# Mutating a minibinder against an ABM domain-containing protein

The target is a bacterial ABM domain-containing protein.

Target sequence: MAQVAFHNSYKLKKGVSTAEFVRVVEQLNREYISKQRGYLSFELLVDGETWADITKFETKEDAETFARCGTPNAFAQKFYSFINLNSCTSHLYTIEKTFQ

Starting binder sequence: SKSKLELAIEEANALAERLEEAQKRYPDNQDIKDILFYLYRLIIDLNNISESEYPLVAPETKKIFKGAYEVAAKADALD

The two are predicted to dock like this:
């Protein structure tokens, strides 16, 4: 079964401390994301004003369950409060091949 | 004129703003925390679908709005 990458791209709200945002993301990964079924890795990316995160999962089903995020959790709520939600785009990718 | 999806996005953003203000007044209220989570998820989800997909999610969208108005009204009553 092919691994899957869940990609989100967004901008932060105006005036948000980037250092604080990174700490919030670290807490979100430690307390929630890294515990999800099939979790493989998590990366936070930035280019200027545009941020992104990529979460890799063992299976498409694991990634789809994560993307639906059906249960309230305080760490995700805090994370969402830092981003411009209307700027968020999400994509689910099958990892076709990994090269060394 | 605005589509049903565009109107839903506007309503979700307006409700989130209203409940963020309520959260400042009642930062430990769990109902406010929970409904903001659902509103934030909804705003993201609605911005990532097309107009033709909106009818599929409209029932859940309206359920979230109903809950959000109820929580906001309860918060207003506490003031």
């Amino acid at each position: 079964m092919a691994q899957v990458a869940f990609h989100n791209s967004y901008k932060l709200k105006k005036g948000v401390s980037t250092a604080e945002f990174v700490r919030v993301v670290e807490q979100l990964n430690r307390e929630y994301i890294s515990k999800q079924r099939g979790y493989l890795s998590f990366e936070l990316l930035v280019d200027g004003e545009t941020w992104a995160d990529i979460t890799k999962f063992e299976t498409k089903e694991d990634a789809e369950t994560f993307a639906r995020c059906g249960t309230p959790n305080a760490f995700a709520q805090k994370f969402y409060s830092f981003i411009n939600l209307n700027s968020c785009t999400s994509h689910l990718y099958t990892i076709e091949k990994t090269f060394q | 004129s605005k589509s049903k999806l565009e109107l839903a996005i506007e309503e979700a953003n307006a409700l989130a703003e209203r409940l963020e203000e309520a959260q400042k007044r009642y930062p430990d209220n769990q109902d406010i925390k929970d409904i903001l989570f659902y509103l934030y998820r909804l705003i993201i989800d609605l911005n990532n679908i097309s107009e033709s997909e909106y009818p599929l999610v409209a029932p859940e969208t309206k359920k979230i709005f109903k809950g959000a108005y109820e929580v906001a009204a309860k918060a207003d009553a506490l003031d």

Every structure and binding effect described here is computed, not measured.

## F37Y/Y40Q

On the binder's second helix, F37 rests against target T71, P72, Q77 and Y80, while Y40 covers target Q77, Y80, S81 and L85. Against the target, the F37Y/Y40Q candidate is predicted to perform on par with the starting design, which remains the parent sequence.

Y37 adds a hydrogen bond to the target's C69 backbone, but Q40 reaches only target Y80 and L85. The added bond brings no evident net benefit.

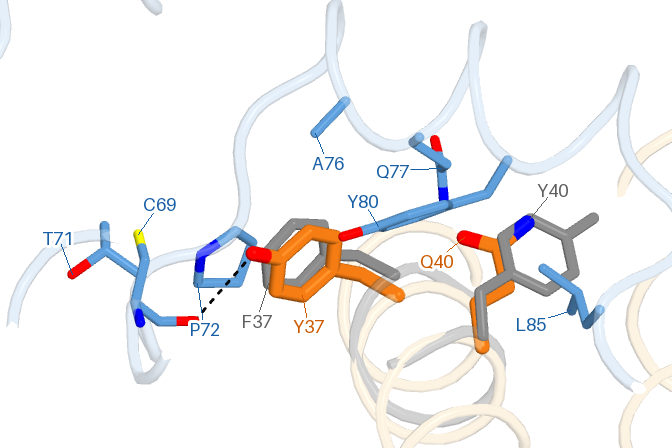
F37Y/Y40Q, with old side chains in gray, new ones in orange and target residues, including C69, P72 and Y80, in blue. Here and below, any dashes link polar atoms that lie close in one sampled model; the text counts only contacts that most of the models share.

## Y38W/I43Y

Binder Y38 leans on target P72, and binder I43 on target L85. Judged against the parent sequence, this candidate's predicted hold on the target is far looser.

No reliable binding arrangement emerges, so there are no new contacts to read. Both side chains grow, making crowding plausible, but this pair alone cannot show where.

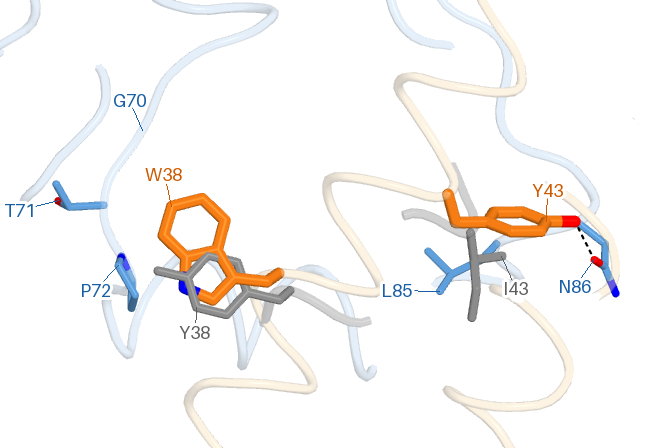
Y38W/I43Y beside target G70, T71, P72, L85 and N86.

## N13H/Y38F/I43K/N47T

Binder N13 and N47 hydrogen-bond to target N86, while Y38 and I43 meet target P72 and L85, respectively. Carrying these mutations, the modelled complex appears far less stable than with the parent sequence.

The binder's placement is uncertain. Disturbing the amides around target N86 could be costly, as could putting a charge against nonpolar L85.

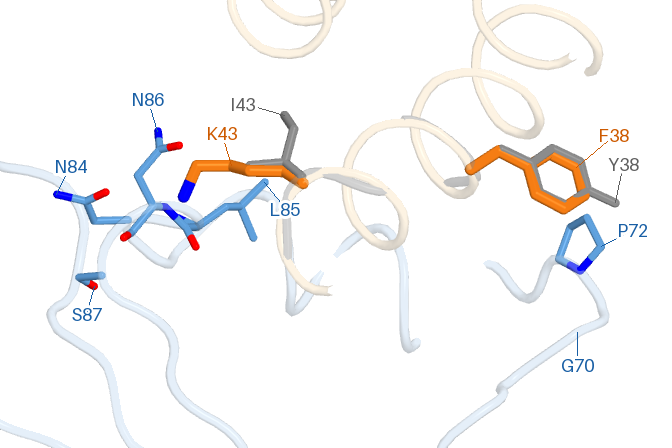
I43K and Y38F overlaid on the parent's pose, near target P72, L85 and N86.

## K33Q/S52G/G67A/A75V

Binder K33 grazes target Q77, while S52, G67 and A75, on the binder's third helix, make no lasting target contact. This candidate is predicted to perform worse than the parent sequence.

Q33 brushes target A74 and Q77, and the other mutated residues stay off the interface. Binder E53 gains a hydrogen bond to target H91 and binder L56 meets target A67, but binder N48 loses its bond to the target's C88 backbone. The helices may have shifted, so extra contacts need not mean a better fit.

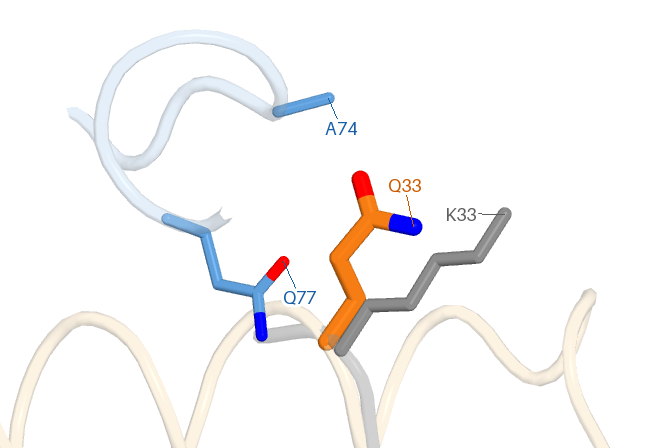
K33Q beside target A74 and Q77.

## Y38F

This mutation removes the hydroxyl from binder Y38, which lies against target P72. The candidate's computed hold is neither firmer nor looser than that of the parent sequence.

F38 keeps the proline contact, suggesting that the ring does the work. Y38F alone therefore does not account for the earlier drop with N13H/Y38F/I43K/N47T.

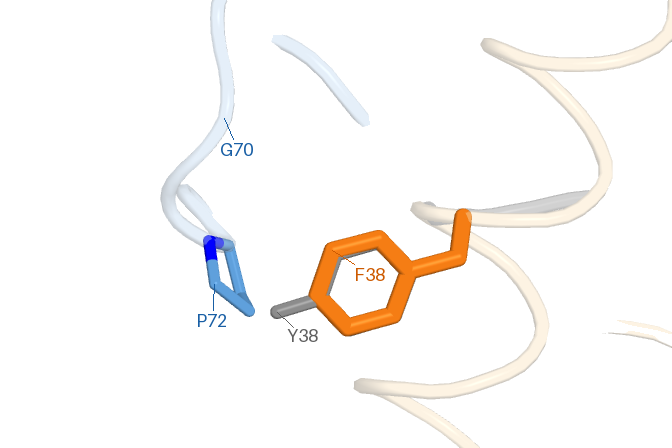
Y38F beside target G70 and P72.

## K33A/E53Q/L56E/P59A

Binder K33 only skims target Q77, and binder E53, L56 and P59 have no consistent target partners. With these mutations, the modelled complex appears as stable as with the parent sequence.

A33 still skims target Q77, and the others remain uninvolved. These peripheral positions seem to tolerate some change in size and charge.

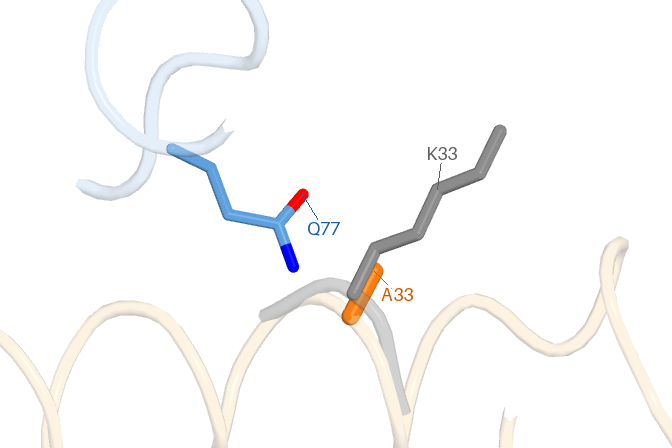
K33A beside target Q77.

## R41W/N47S

Binder R41 hydrogen-bonds to the target's A67 backbone and to Y80, which it also lies against. Binder N47 bonds to target N86. Against the target, R41W/N47S is expected to perform worse than the parent sequence.

W41 settles against target C69, as does binder Y38, while S47 only brushes target L85, N86 and C88. The new packing probably cannot repay the lost hydrogen bonds, though the cost cannot be divided between the mutations.

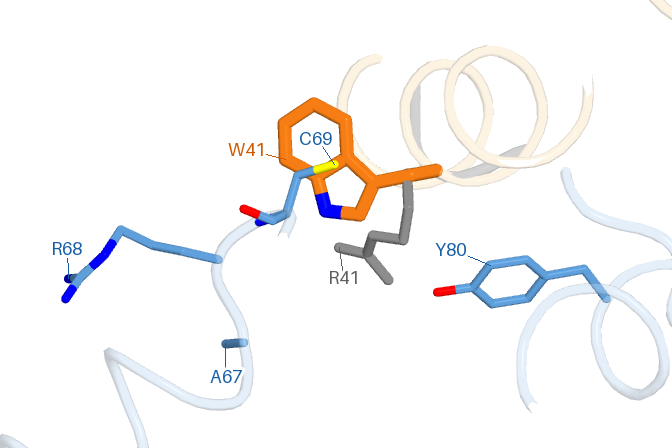
R41W among target A67, R68, C69 and Y80.

## Y40Q

Binder Y40 spans target Q77, Y80, S81 and L85. With glutamine there, the predicted grip is about the same as that of the parent sequence.

Q40 retains contact with target Y80 and L85. The tyrosine's wider reach seems dispensable, consistent with F37Y/Y40Q.

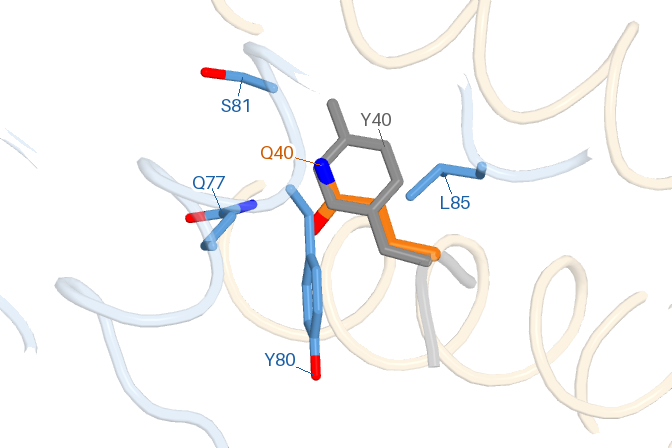
Y40Q beside target Q77, Y80, S81 and L85.

## I9Y/D34L/Y38H/R41H

Binder I9 just reaches target N86, D34 and Y38 sit against target P72, and R41 bonds to target A67 and Y80. Carrying these mutations, the computed complex looks far less stable than with the parent sequence.

Its geometry is too uncertain to assign contacts. Histidine lacks arginine's reach and is usually uncharged, making R41H a reasonable suspect, but the other mutations may contribute.

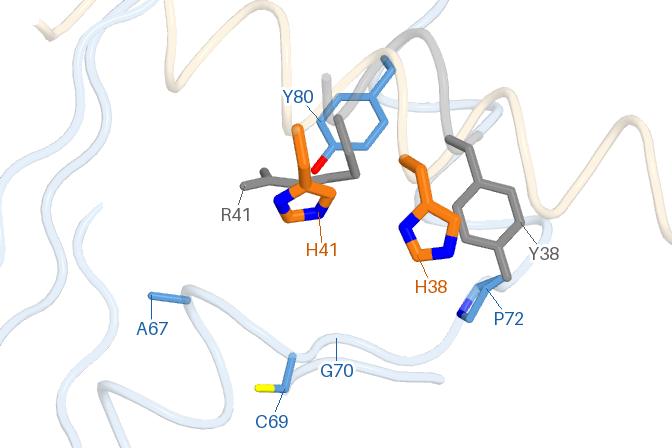
R41H and Y38H near target A67, C69, P72 and Y80.

## Y38W

Here the ring of binder Y38, next to target P72, is enlarged on its own. The candidate is predicted to perform on par with the parent sequence.

W38 spreads over target G70, T71 and P72 without evident benefit. Since tryptophan is tolerated, the drop with Y38W/I43Y likely comes from I43Y or from the combination.

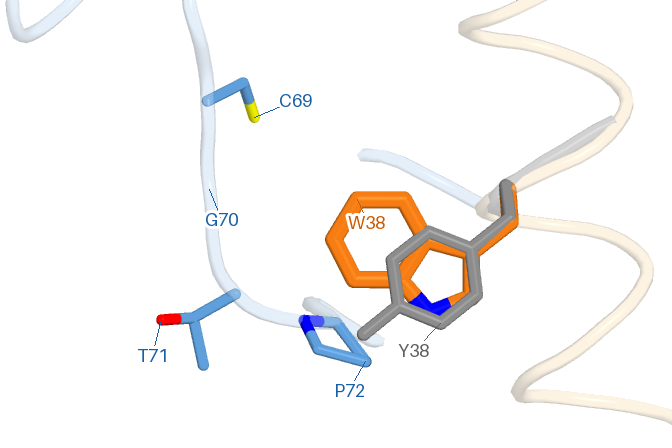
Y38W beside target C69, G70, T71 and P72.

## N13F

N13, on the binder's first helix, hydrogen-bonds to target N86. Judged against the parent sequence, the N13F candidate's predicted hold is looser.

F13 touches target N86, but its ring cannot replace the hydrogen bond. Binder N48 also loses its bond to the target's S90 backbone. This spot appears to suit a polar partner better than hydrophobic bulk.

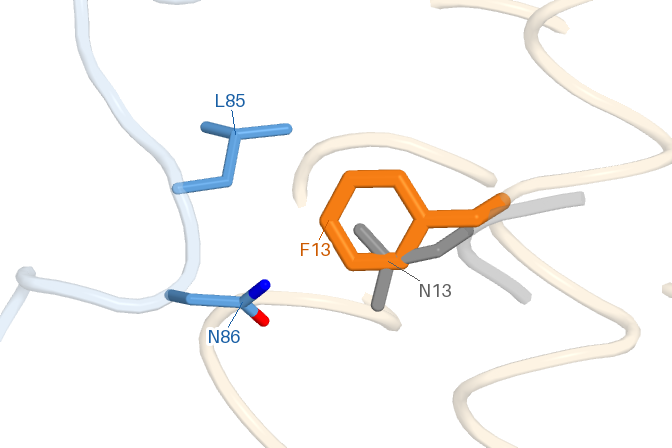
N13F beside target L85 and N86.

## F37Y/Y38F/Y40Q/E60K

Binder F37 and F38's precursor, Y38, both touch target P72, and F37 shares target Q77 and Y80 with binder Y40. Binder E60 has no regular target contact. With these mutations, the modelled complex appears more stable, and this candidate becomes the parent sequence.

Y37 hydrogen-bonds to the backbone of target C69 and T71 and adds contact with A76. Q40 bonds to the target's Q77 backbone, F38 stays on target P72, and K60 remains off the interface. Target Q77 also gains a hydrogen bond from binder Q23 and packing from binder L36.

Closer seating may explain the gain. F37Y/Y40Q and Y38F were each neutral, so E60K may help indirectly, or the mutations may need one another.

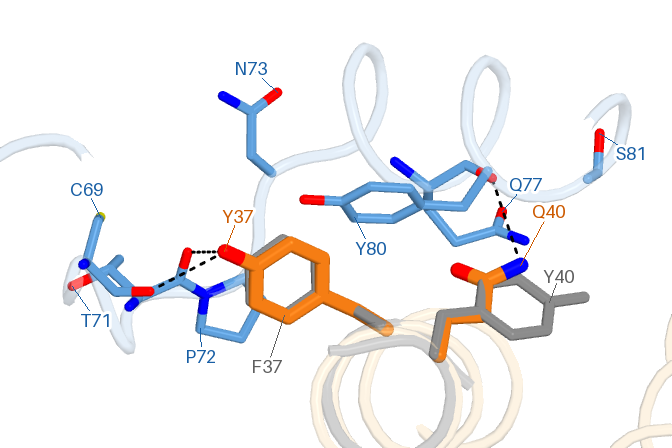
F37Y and Y40Q among target C69, T71, P72, Q77 and Y80.

## E20D/Y37Q/R41H/I43V

Binder E20 forms a salt bridge with target K13, Y37 bonds to target C69 and T71, R41 bonds to target A67 and Y80, and I43 touches target L85. This candidate is predicted to perform far worse than the parent sequence.

No dependable docking arrangement results. Every replacement is smaller, so several contacts may fall out of reach together. R41H again accompanies a large loss without being isolated.

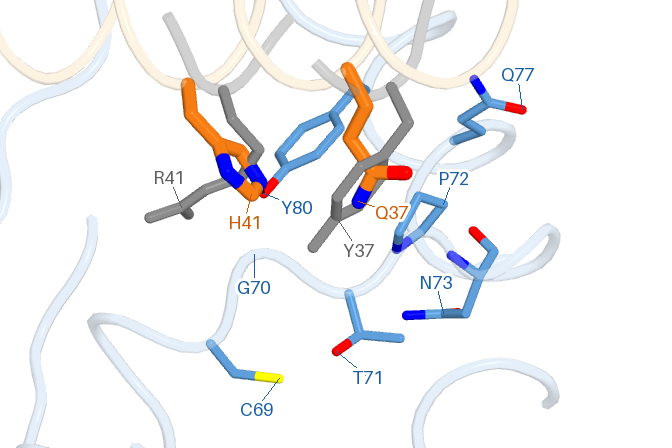
Y37Q and R41H near target C69, T71, P72, Q77 and Y80.

## Y37L

Binder Y37 bonds to the target's loop backbone and nestles among target T71, P72, A76, Q77 and Y80. With leucine there, the computed hold is looser than that of the parent sequence.

L37 keeps much of the packing but loses target T71 and the hydrogen bonds. Binder D34 and F38 also let go of target P72. An aromatic ring here probably helps seat that loop against the neighboring residues.

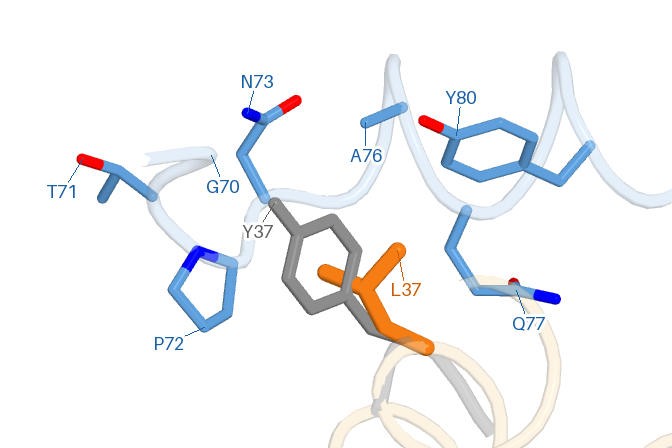
Y37L among target T71, P72, A76, Q77 and Y80.

## K4P

Binder K4 sits near the start of the first helix, with no persistent target contact. Carrying K4P, the modelled complex appears as stable as with the parent sequence, which is kept.

P4 is likewise uninvolved. Proline usually disrupts helices, but a first turn often accommodates it, which may be the case here.

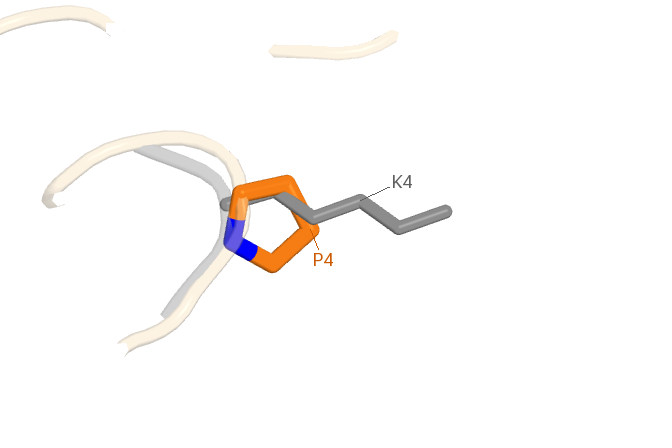
K4P, with no target residue close enough to draw.

## L56A/F65L

L56 and F65 lie on the binder's third helix, and neither steadily engages the target. The L56A/F65L candidate is predicted to perform better than the parent sequence and replaces it.

A56 and L65 also stay off the interface, so contacts do not explain the gain. The smaller side chains might alter how the binder's own helices pack.

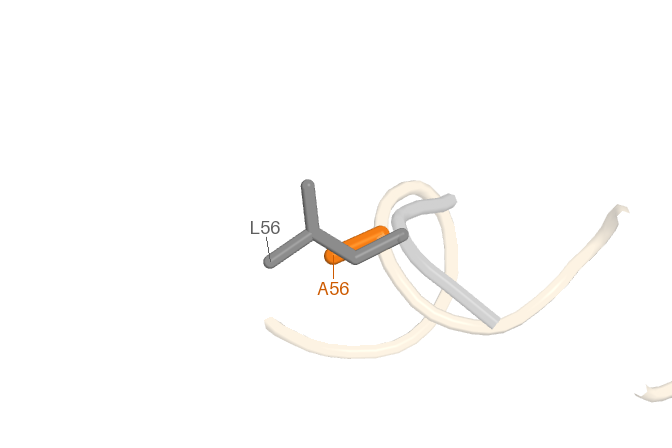
L56A, with no target residue near enough to show.

## N13E/L36S/Y37H/I43K

Binder N13 bonds to target N86, L36 rests on target Q77, Y37 engages the target loop around T71, and I43 meets target L85. Compared with the parent sequence, this candidate's expected hold is far looser.

The binder cannot be placed with confidence. As with the earlier I43K candidate, a charge beside target L85 may be unfavorable, but too much changes to single it out.

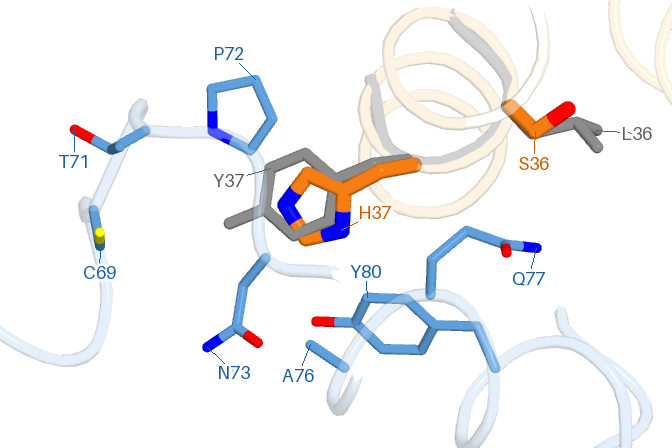
Y37H and L36S overlaid on the parent's pose, near target C69, P72, Q77 and Y80.

## K33L

Binder K33 makes only glancing contact with target Q77. Carrying K33L, the modelled complex appears more stable than with the parent sequence, and the mutation is kept.

L33 fits against target A74 and Q77. Its branched, nonpolar side chain probably covers this helical surface better than lysine. Glutamine and alanine, tried alongside other mutations, only brushed it.

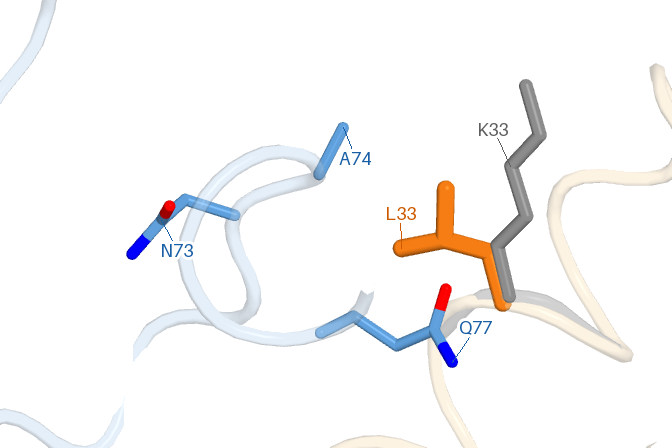
K33L beside target N73, A74 and Q77.

## The resulting design

The best design overall carries K33L/F37Y/Y38F/Y40Q/L56A/E60K/F65L and is predicted to bind far better than the start, with a confidently modelled interface.

Final sequence: SKSKLELAIEEANALAERLEEAQKRYPDNQDILDILYFLQRLIIDLNNISESEYPAVAPKTKKILKGAYEVAAKADALD

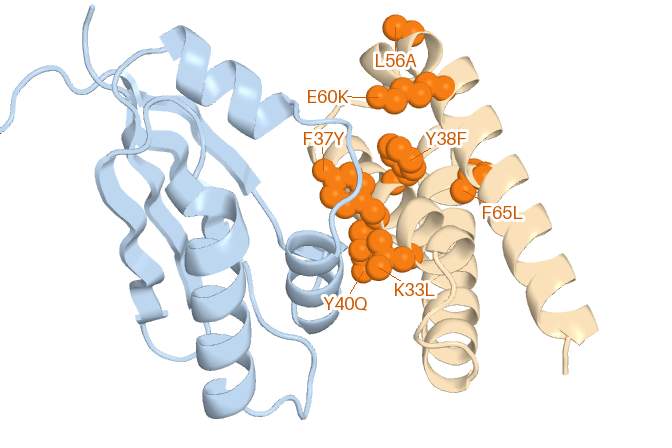
The whole final complex, with the target in pale blue, the binder in pale orange and side chains that differ from the start as orange spheres.

## What this target wants from a binder

The predictions favor an interface carried by the binder's second helix. Position 37 suits an aromatic ring between target P72 and Y80, with tyrosine also reaching the C69 backbone. Leucine suits position 33, against target A74 and Q77. Position 38 accepts tyrosine, phenylalanine or tryptophan, and position 40 accepts tyrosine or glutamine.

The favored designs keep nonpolar I43 and I44 against target L85, along with a set of polar partners: N13 and N47 for target N86, R41 for target A67 and Y80, N48 for the target's C88 backbone, and E20 for target K13. Of these, only N13 is tested alone. Third-helix mutations can accompany predicted gains or losses without touching the target themselves.

The predictions argue most directly against phenylalanine at binder position 13 and leucine at 37. More tentatively, since those mutations come in groups, they disfavor replacing R41 or putting a charged or bulky side chain at 43.